Designing a minibinder against a Bacteroidales DUF4157 protein

The target was a DUF4157 domain-containing protein from Bacteroidales, possibly one domain of a longer chain.

Target sequence: MIIKSRLIPDGICLNLFGTYWTRDKSWITDKVINHEKIHTAQQRELLFLPFYLLYLVEWCVKRCFYPSWTEAYYNISFEREAYRYGHDFQYLKRRKHYAWLRYLSDSKA

Its site comprised a strand from Ile12 to Leu16, neighbouring loops including the stretch from Arg6 to Gly11, and helices rich in aromatic residues such as Tyr52, Trp59, Trp69 and Tyr73. The binder had 72 residues, forming three helices and a short strand that paired with the target's strand.

Starting binder sequence: LHFLAAALAGPISFRPGMSPKQPERRMQQHITIMRLITELLEALEEGDAEAARRTLEELEDVLDEIDEEAAQ

Backbone model:
């Protein structure tokens, strides 16, 4: 379910408990939706609330290694998994639990 | 302090094709909006109508700026 809201900056889409929030739906393609479905799988396997704690903790830790919150964001393990497989519409059929663990280290790994 | 902003900082996607600096600006806008929402909820919880009104005005100003940018 996609919710339009002015509270979301232009060009951003949030996944809150499997609902997608964006200012403008026009750029929300099937590829973007697949990316967000990967995030829903991450949230579900971590029982939703613990996921948000882990996400925040990792973002803060990555901020210590990157010069901005945005660069830290792209290097969060959950985001690296979702961007890596966002183009693969069959990935969720073969996804193993906790696949994001492979992306905890530097992107070169 | 702003624990609601942290809770709403869950998975974010950026529109493909943005220049490298645009995601940074959009992230800063997101953090600002989450801060203002947190401040509004705190003001309402305390019953401070003047703080709530000021915060709503700041939030509307930010949202209007974003609307103007999106229209360009």
């Amino acid at each position: 379910m996609i919710i339009k809201s002015r509270l979301i900056p232009d060009g951003i889409c949030l996944n809150l408990f499997g609902t997608y929030w964006t200012r403008d739906k026009s750029w929300i393609t099937d590829k973007v939706i697949n990316h967000e479905k990967i995030h829903t799988a991450q949230q579900r396997e971590l029982l939703f609330l613990p996921f948000y704690l882990l996400y925040l903790v990792e973002w803060c830790v990555k901020r210590c290694f990157y010069p901005s919150w945005t660069e830290a964001y792209y290097n969060i393990s959950f985001e690296r998994e979702a961007y890596r497989y966002g183009h693969d519409f069959q990935y969720l059929k073969r996804r193993k639990h906790y696949a994001w663990l492979r992306y905890l280290s530097d992107s070169k790994a | 302090l702003h624990f609601l902003a942290a809770a709403l900082a869950g998975p974010i996607s950026f529109r493909p094709g943005m220049s490298p600096k645009q995601p940074e600006r959009r992230m800063q806008q997101h953090i600002t909006i989450m801060r203002l929402i947190t401040e509004l909820l705190e003001a309402l919880e305390e019953g401070d109508a003047e703080a709530a009104r000021r915060t709503l005005e700041e939030l509307e100003d930010v949202l209007d700026e974003i609307d103007e940018e999106a229209a360009q």

All structures and outcomes here were predicted by a model, and none was measured in the laboratory. Each variant was made from, and compared with, the best design so far, called the reference.

The first variant changed Ser13 to Val in the binder's strand, and its predicted binding was stronger than the reference's. Serine had hydrogen-bonded to the target's His35 and Glu36. Valine kept the backbone pairing with target Cys13 and packed against that residue, His35, Glu36 and Tyr83. A branched, nonpolar side chain that suits strands apparently outweighed the lost polar bonds. This variant became the reference.

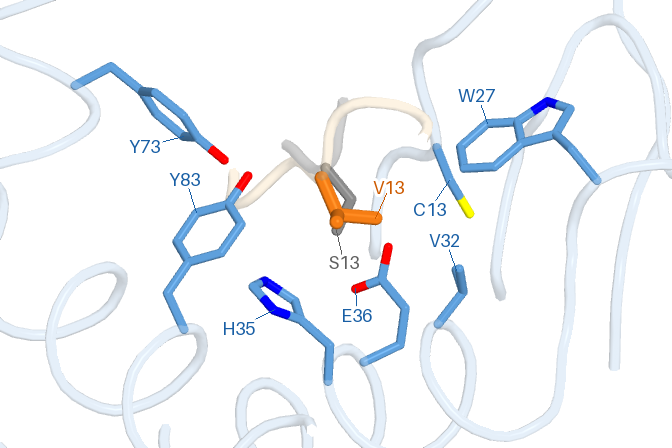
Ser13 to Val near target Cys13, His35, Glu36 and Tyr83, with the old side chain gray, the new one orange and target residues blue. Throughout, dashed lines are the polar contacts of just the one model drawn; the text follows the consensus of the predictions, so the two can differ.

Next door, binder Ile12 to Val impaired recognition of the target, per the model. Valine still touched the target's Ile12, Leu14 and Tyr73, but of two backbone hydrogen bonds, to Tyr73 and Glu79, only the first survived. Being one carbon smaller, it probably filled the space less well.

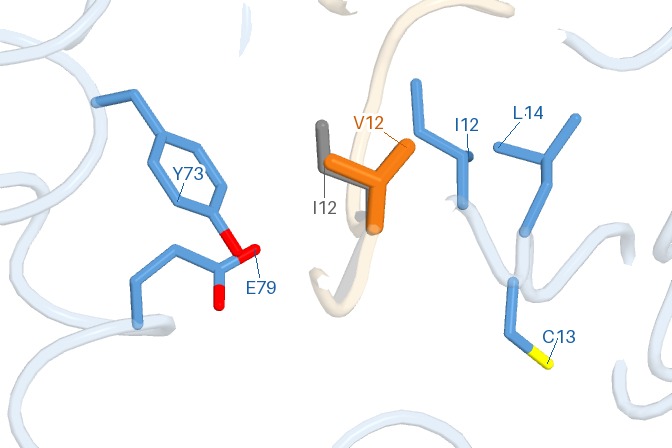
Binder Ile12 to Val with target Ile12, Leu14, Tyr73 and Glu79.

Leu63 to Trp, in the third helix, was predicted to be far worse. Leucine had rested against target Arg6 and Leu7, with a backbone hydrogen bond to Arg23. Tryptophan retained only the Leu7 contact, suggesting that its large rings did not fit beside this loop.

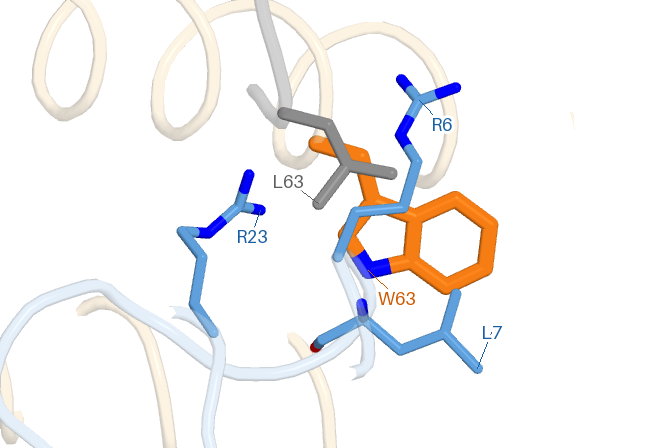
Leu63 to Trp with target Arg6, Leu7 and Arg23.

Binder Ile12 to Pro was strongly unfavorable for modelled binding. Proline kept its contacts with target Tyr73 but lost the target's Ile12, Leu14 and Glu79, while neighbouring binder Val13 lost some packing. Proline has no backbone NH and restricts the chain's geometry, both likely handicaps in a strand.

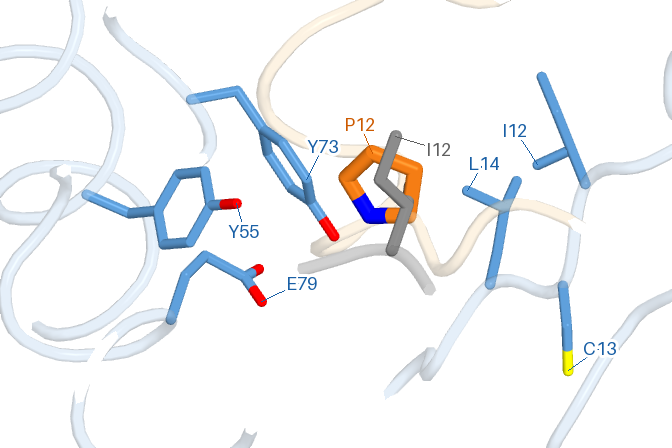
Binder Ile12 to Pro with target Ile12, Leu14, Tyr73 and Glu79.

For Ile31 to Ala, in the second helix, the computed effect was unfavorable. Isoleucine had lain against target Trp59 and Trp69, whereas alanine made no lasting contact. A lone methyl group was presumably too short to reach those rings.

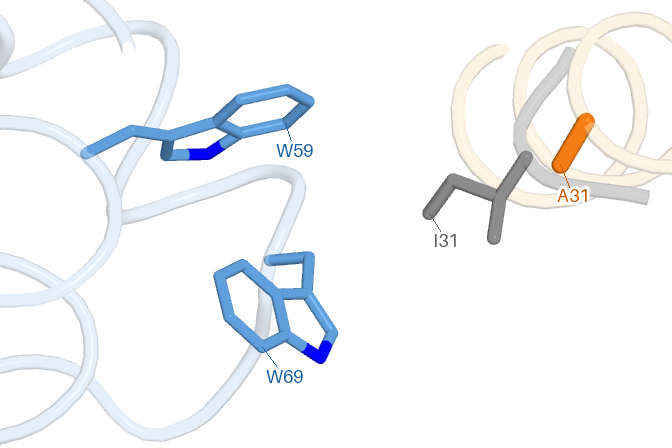
Ile31 to Ala with target Trp59 and Trp69.

With Val13 to Ser and His30 to Leu together, the model expected binding to fall. Serine traded valine's packing for a hydrogen bond to target Glu36. In the second helix, Leu30 touched target Pro9 and Leu14, where histidine had touched Pro9 and Ile12. The result agreed with the earlier preference for valine, but leucine's own effect remained unknown.

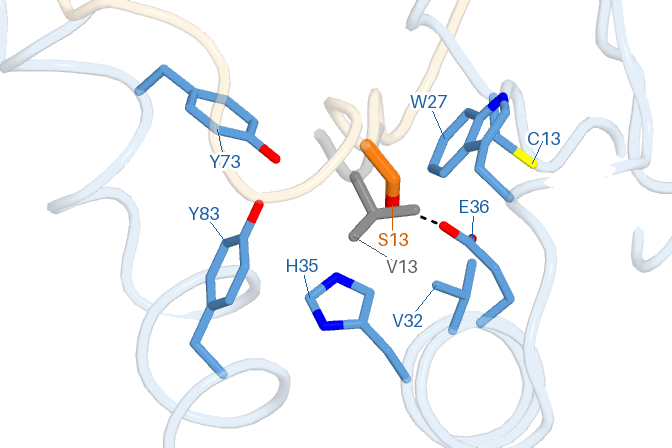
Val13 to Ser with target Cys13, His35, Glu36 and Tyr83.

The variant carrying binder Ile12 to Phe had stronger predicted binding than the reference. Phenylalanine touched the same target residues, Ile12, Leu14 and Tyr73, and kept both backbone hydrogen bonds. Elsewhere, binder Arg15 lost its salt bridge to target Asp10, and binder Ile31 lost target Trp59. These contacts did not explain the gain, though a broad ring may have filled the nonpolar space more completely. This became the reference.

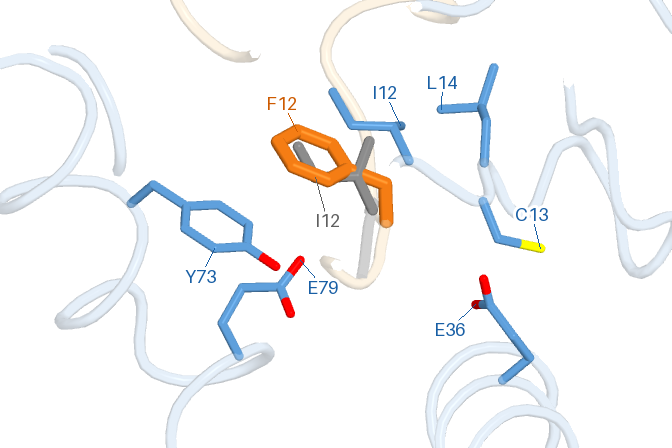
Binder Ile12 to Phe with target Ile12, Leu14, Tyr73 and Glu79.

According to the model, Phe3 to Leu in the first helix probably left recognition intact. Phenylalanine had packed against target Phe17, Leu49 and Tyr52, and leucine held none of them steadily, so this patch seemed to contribute little. The reference was kept, as it was after every tie.

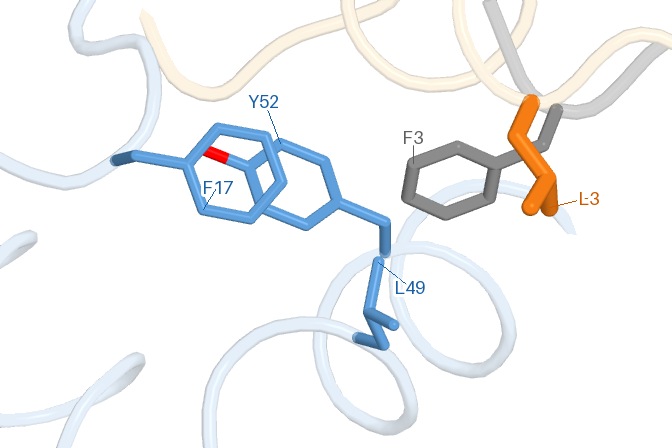
Phe3 to Leu with target Phe17, Leu49 and Tyr52.

Phe12 to Ala combined with His30 to Arg came out far worse in the prediction. Alanine packed only on target Leu14, losing Ile12 and the packing on Tyr73, although its backbone gained hydrogen bonds to His35 and His39. Arginine kept histidine's contacts and added target Trp59. Losing the ring was a plausible cause, but the two substitutions were not separated.

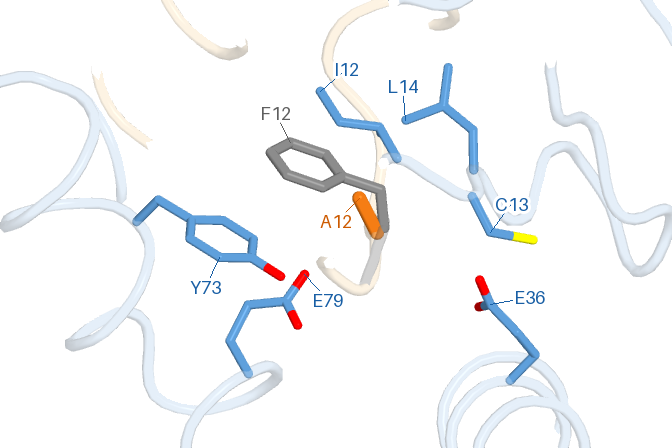
Phe12 to Ala with target Ile12, Leu14 and Tyr73.

Asp67 to Ser, in the third helix, was neutral for predicted binding. Salt bridges to target Arg6 and Arg23 gave way to a hydrogen bond with Arg23. Binder Glu60 and Asp64 still paired with Arg6, which may have made this charge dispensable.

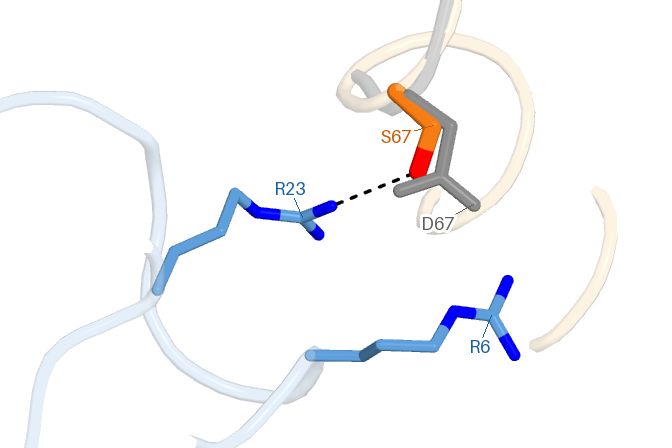
Asp67 to Ser with target Arg6 and Arg23.

For Gly10 to Leu together with Phe12 to Ser, the computed effect was strongly unfavorable. Glycine, in the loop before the binder's strand, had only grazed the target; leucine packed against target Leu14 and Tyr52 and made a backbone hydrogen bond to Tyr55. Serine gained hydrogen bonds but no longer packed on the target's Ile12 or Tyr73. This variant alone could not apportion the loss.

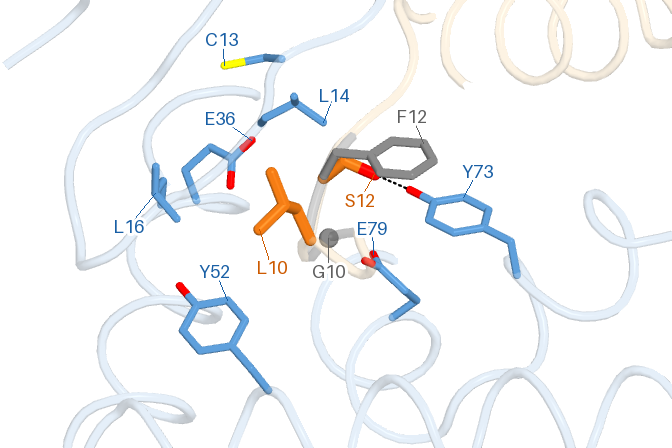
Gly10 to Leu and Phe12 to Ser with target Leu14, Tyr52 and Tyr73.

With Phe12 to Leu, binding was expected to drop. Leucine kept all of phenylalanine's partners, and the only contact lost was the packing of binder Arg26 on target Asp10. The contacts offered little explanation, but a flat ring may have matched the surface around target Tyr73 better than an aliphatic chain.

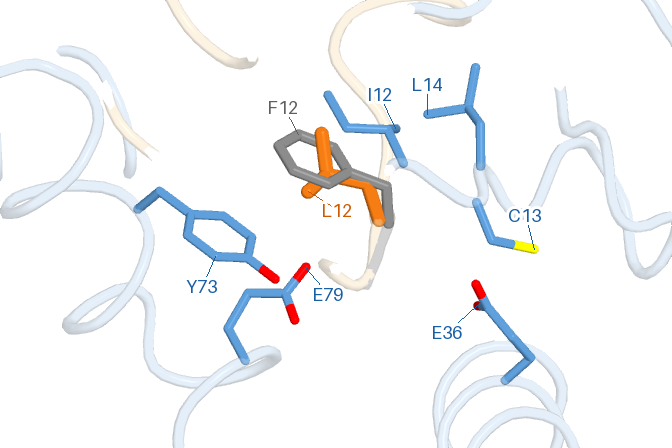
Phe12 to Leu with target Ile12, Leu14 and Tyr73.

The variant with Phe12 to Ser alone was predicted to bind far more weakly than the reference. Serine again lost packing on target Ile12 and Tyr73, while gaining a side-chain hydrogen bond to Tyr73 and backbone bonds to His35 and His39. This substitution was thus enough for a large loss without Leu10, and polar bonds apparently could not replace nonpolar bulk here.

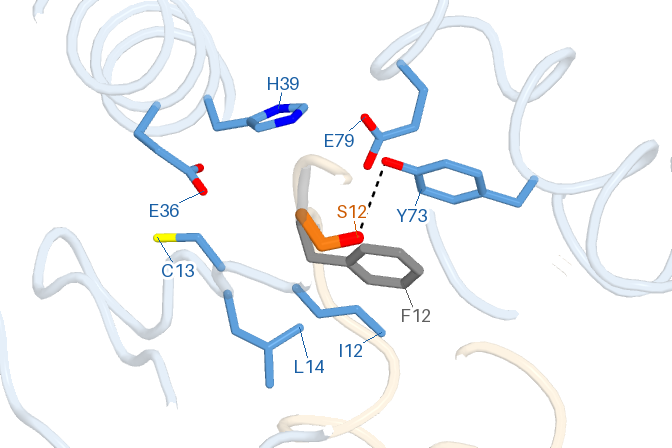
Phe12 to Ser with target Ile12, Leu14, His39 and Tyr73.

Leu8 to Tyr and Pro23 to Lys together enhanced recognition, per the model. In the first helix, leucine had only brushed target Leu14, whereas tyrosine hydrogen-bonded to the backbone of target Leu7. In the second, proline had made little contact, whereas lysine both packed against and hydrogen-bonded to target Tyr74. Either longer, polar-tipped side chain could have supplied the gain, and both were carried into the new reference.

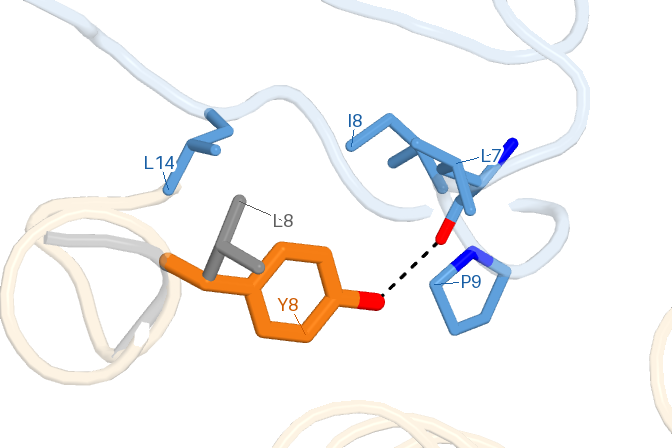
Leu8 to Tyr with target Leu7, Ile8, Pro9 and Leu14.

Ala7 to Ser, in the first helix, made no appreciable difference to the prediction. Both small residues sat against target Tyr52, and the added hydroxyl found no hydrogen-bond partner on the target.

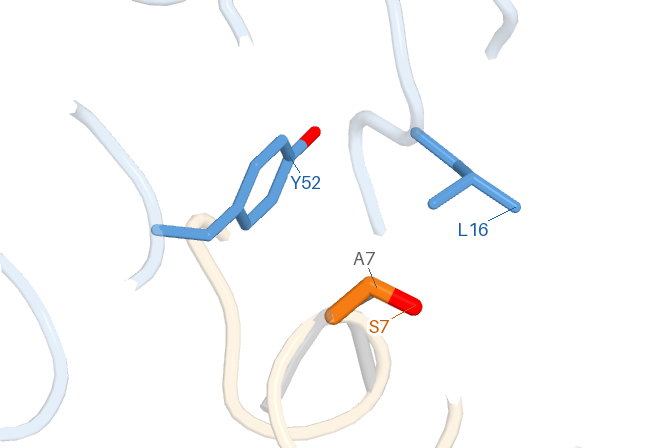
Ala7 to Ser with target Leu16 and Tyr52.

Ile33 to Gln, in the second helix, was unfavorable for modelled binding. Isoleucine had packed against target Leu7 and Pro9, and glutamine replaced this with a hydrogen bond to Leu7's backbone. Covering those nonpolar side chains was probably worth more than one polar bond.

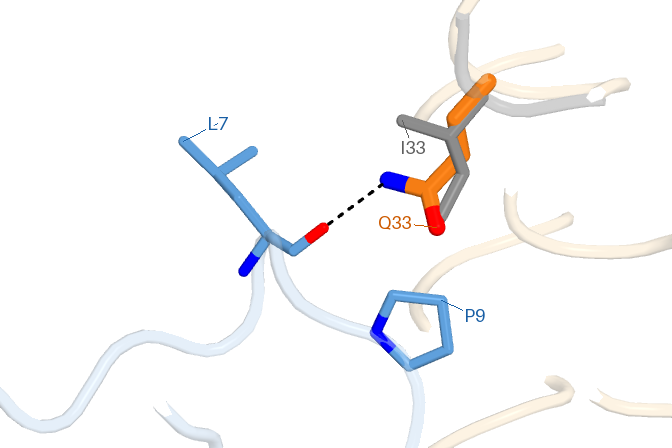
Ile33 to Gln with target Leu7 and Pro9.

For Ile31 to Gln, the computed effect was neutral. Isoleucine by now touched only target Trp69, and glutamine did the same. Taken with the alanine result, this suggested that reach mattered more than a nonpolar tip, although the two variants came from different references.

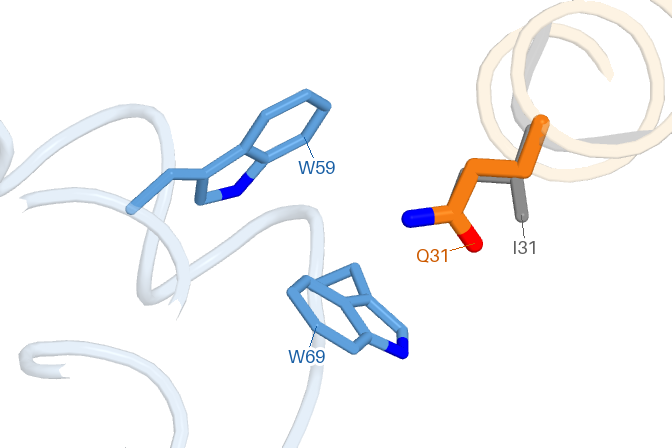
Ile31 to Gln with target Trp59 and Trp69.

With Tyr8 to Leu and Val13 to Ser, the model expected binding to weaken. Leucine gave up the hydrogen bond to target Leu7. Serine hydrogen-bonded to target Glu36 and still touched His35, but lost packing on Cys13 and Tyr83. Because position 13 changed too, this did not reveal whether Tyr8 or Lys23 had driven their joint gain.

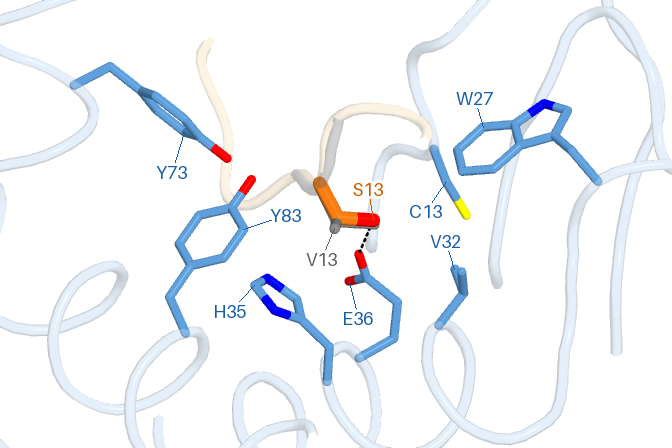
Val13 to Ser with target Cys13, His35, Glu36 and Tyr83.

The Arg26 to Lys variant, altered in the second helix, had predicted binding on par with the reference. Lysine still packed against target Asp10 but lacked arginine's hydrogen bond to its backbone. That bond appeared unnecessary, at least while a long, positive side chain remained.

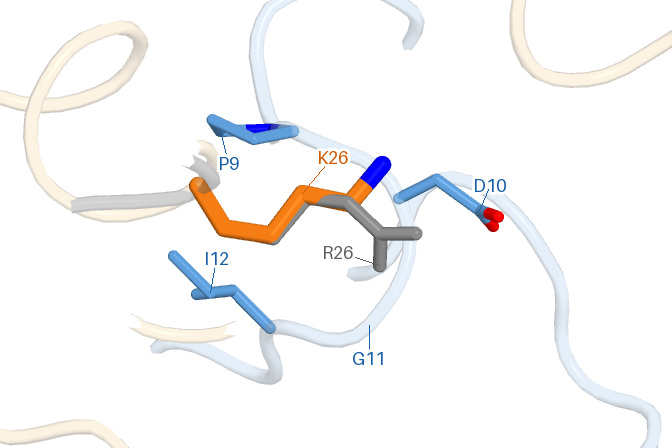
Arg26 to Lys with target Pro9, Asp10 and Gly11.

The best design overall carried Leu8 to Tyr, Ile12 to Phe, Ser13 to Val and Pro23 to Lys. It was predicted to bind far better than the starting design, and its interface was modelled with confidence.

Final binder sequence: LHFLAAAYAGPFVFRPGMSPKQKERRMQQHITIMRLITELLEALEEGDAEAARRTLEELEDVLDEIDEEAAQ

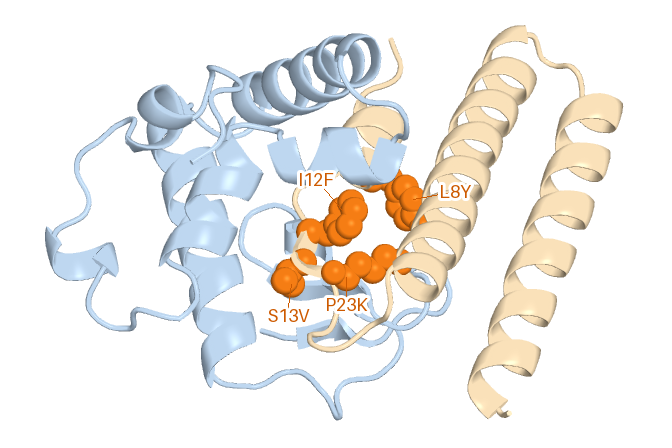
The final complex, with the target pale blue, the binder pale orange and side chains that differ from the start as orange spheres.

For this target, the predictions favored a paired strand with well-fitted nonpolar side chains. Binder position 12 did best with phenylalanine against the target's Ile12, Leu14 and Tyr73, and position 13 with valine against Cys13, His35, Glu36 and Tyr83. Around the strand, they favored binder Ile33 and Leu63 on the target's loop from Arg6 to Pro9, and a side chain at position 31 long enough to reach target Trp69. Binder Tyr8 and Lys23 were favored as a pair. Binder Pro11, Phe14 and Met27 also made broad contacts but were never varied, while positions 3, 7, 26 and 67 each tolerated the one substitution tried.

The predictions argued against proline or small residues at binder position 12, tryptophan at 63 and alanine at 31. They also disfavored trading nonpolar packing for hydrogen bonds at positions 12, 13 and 33.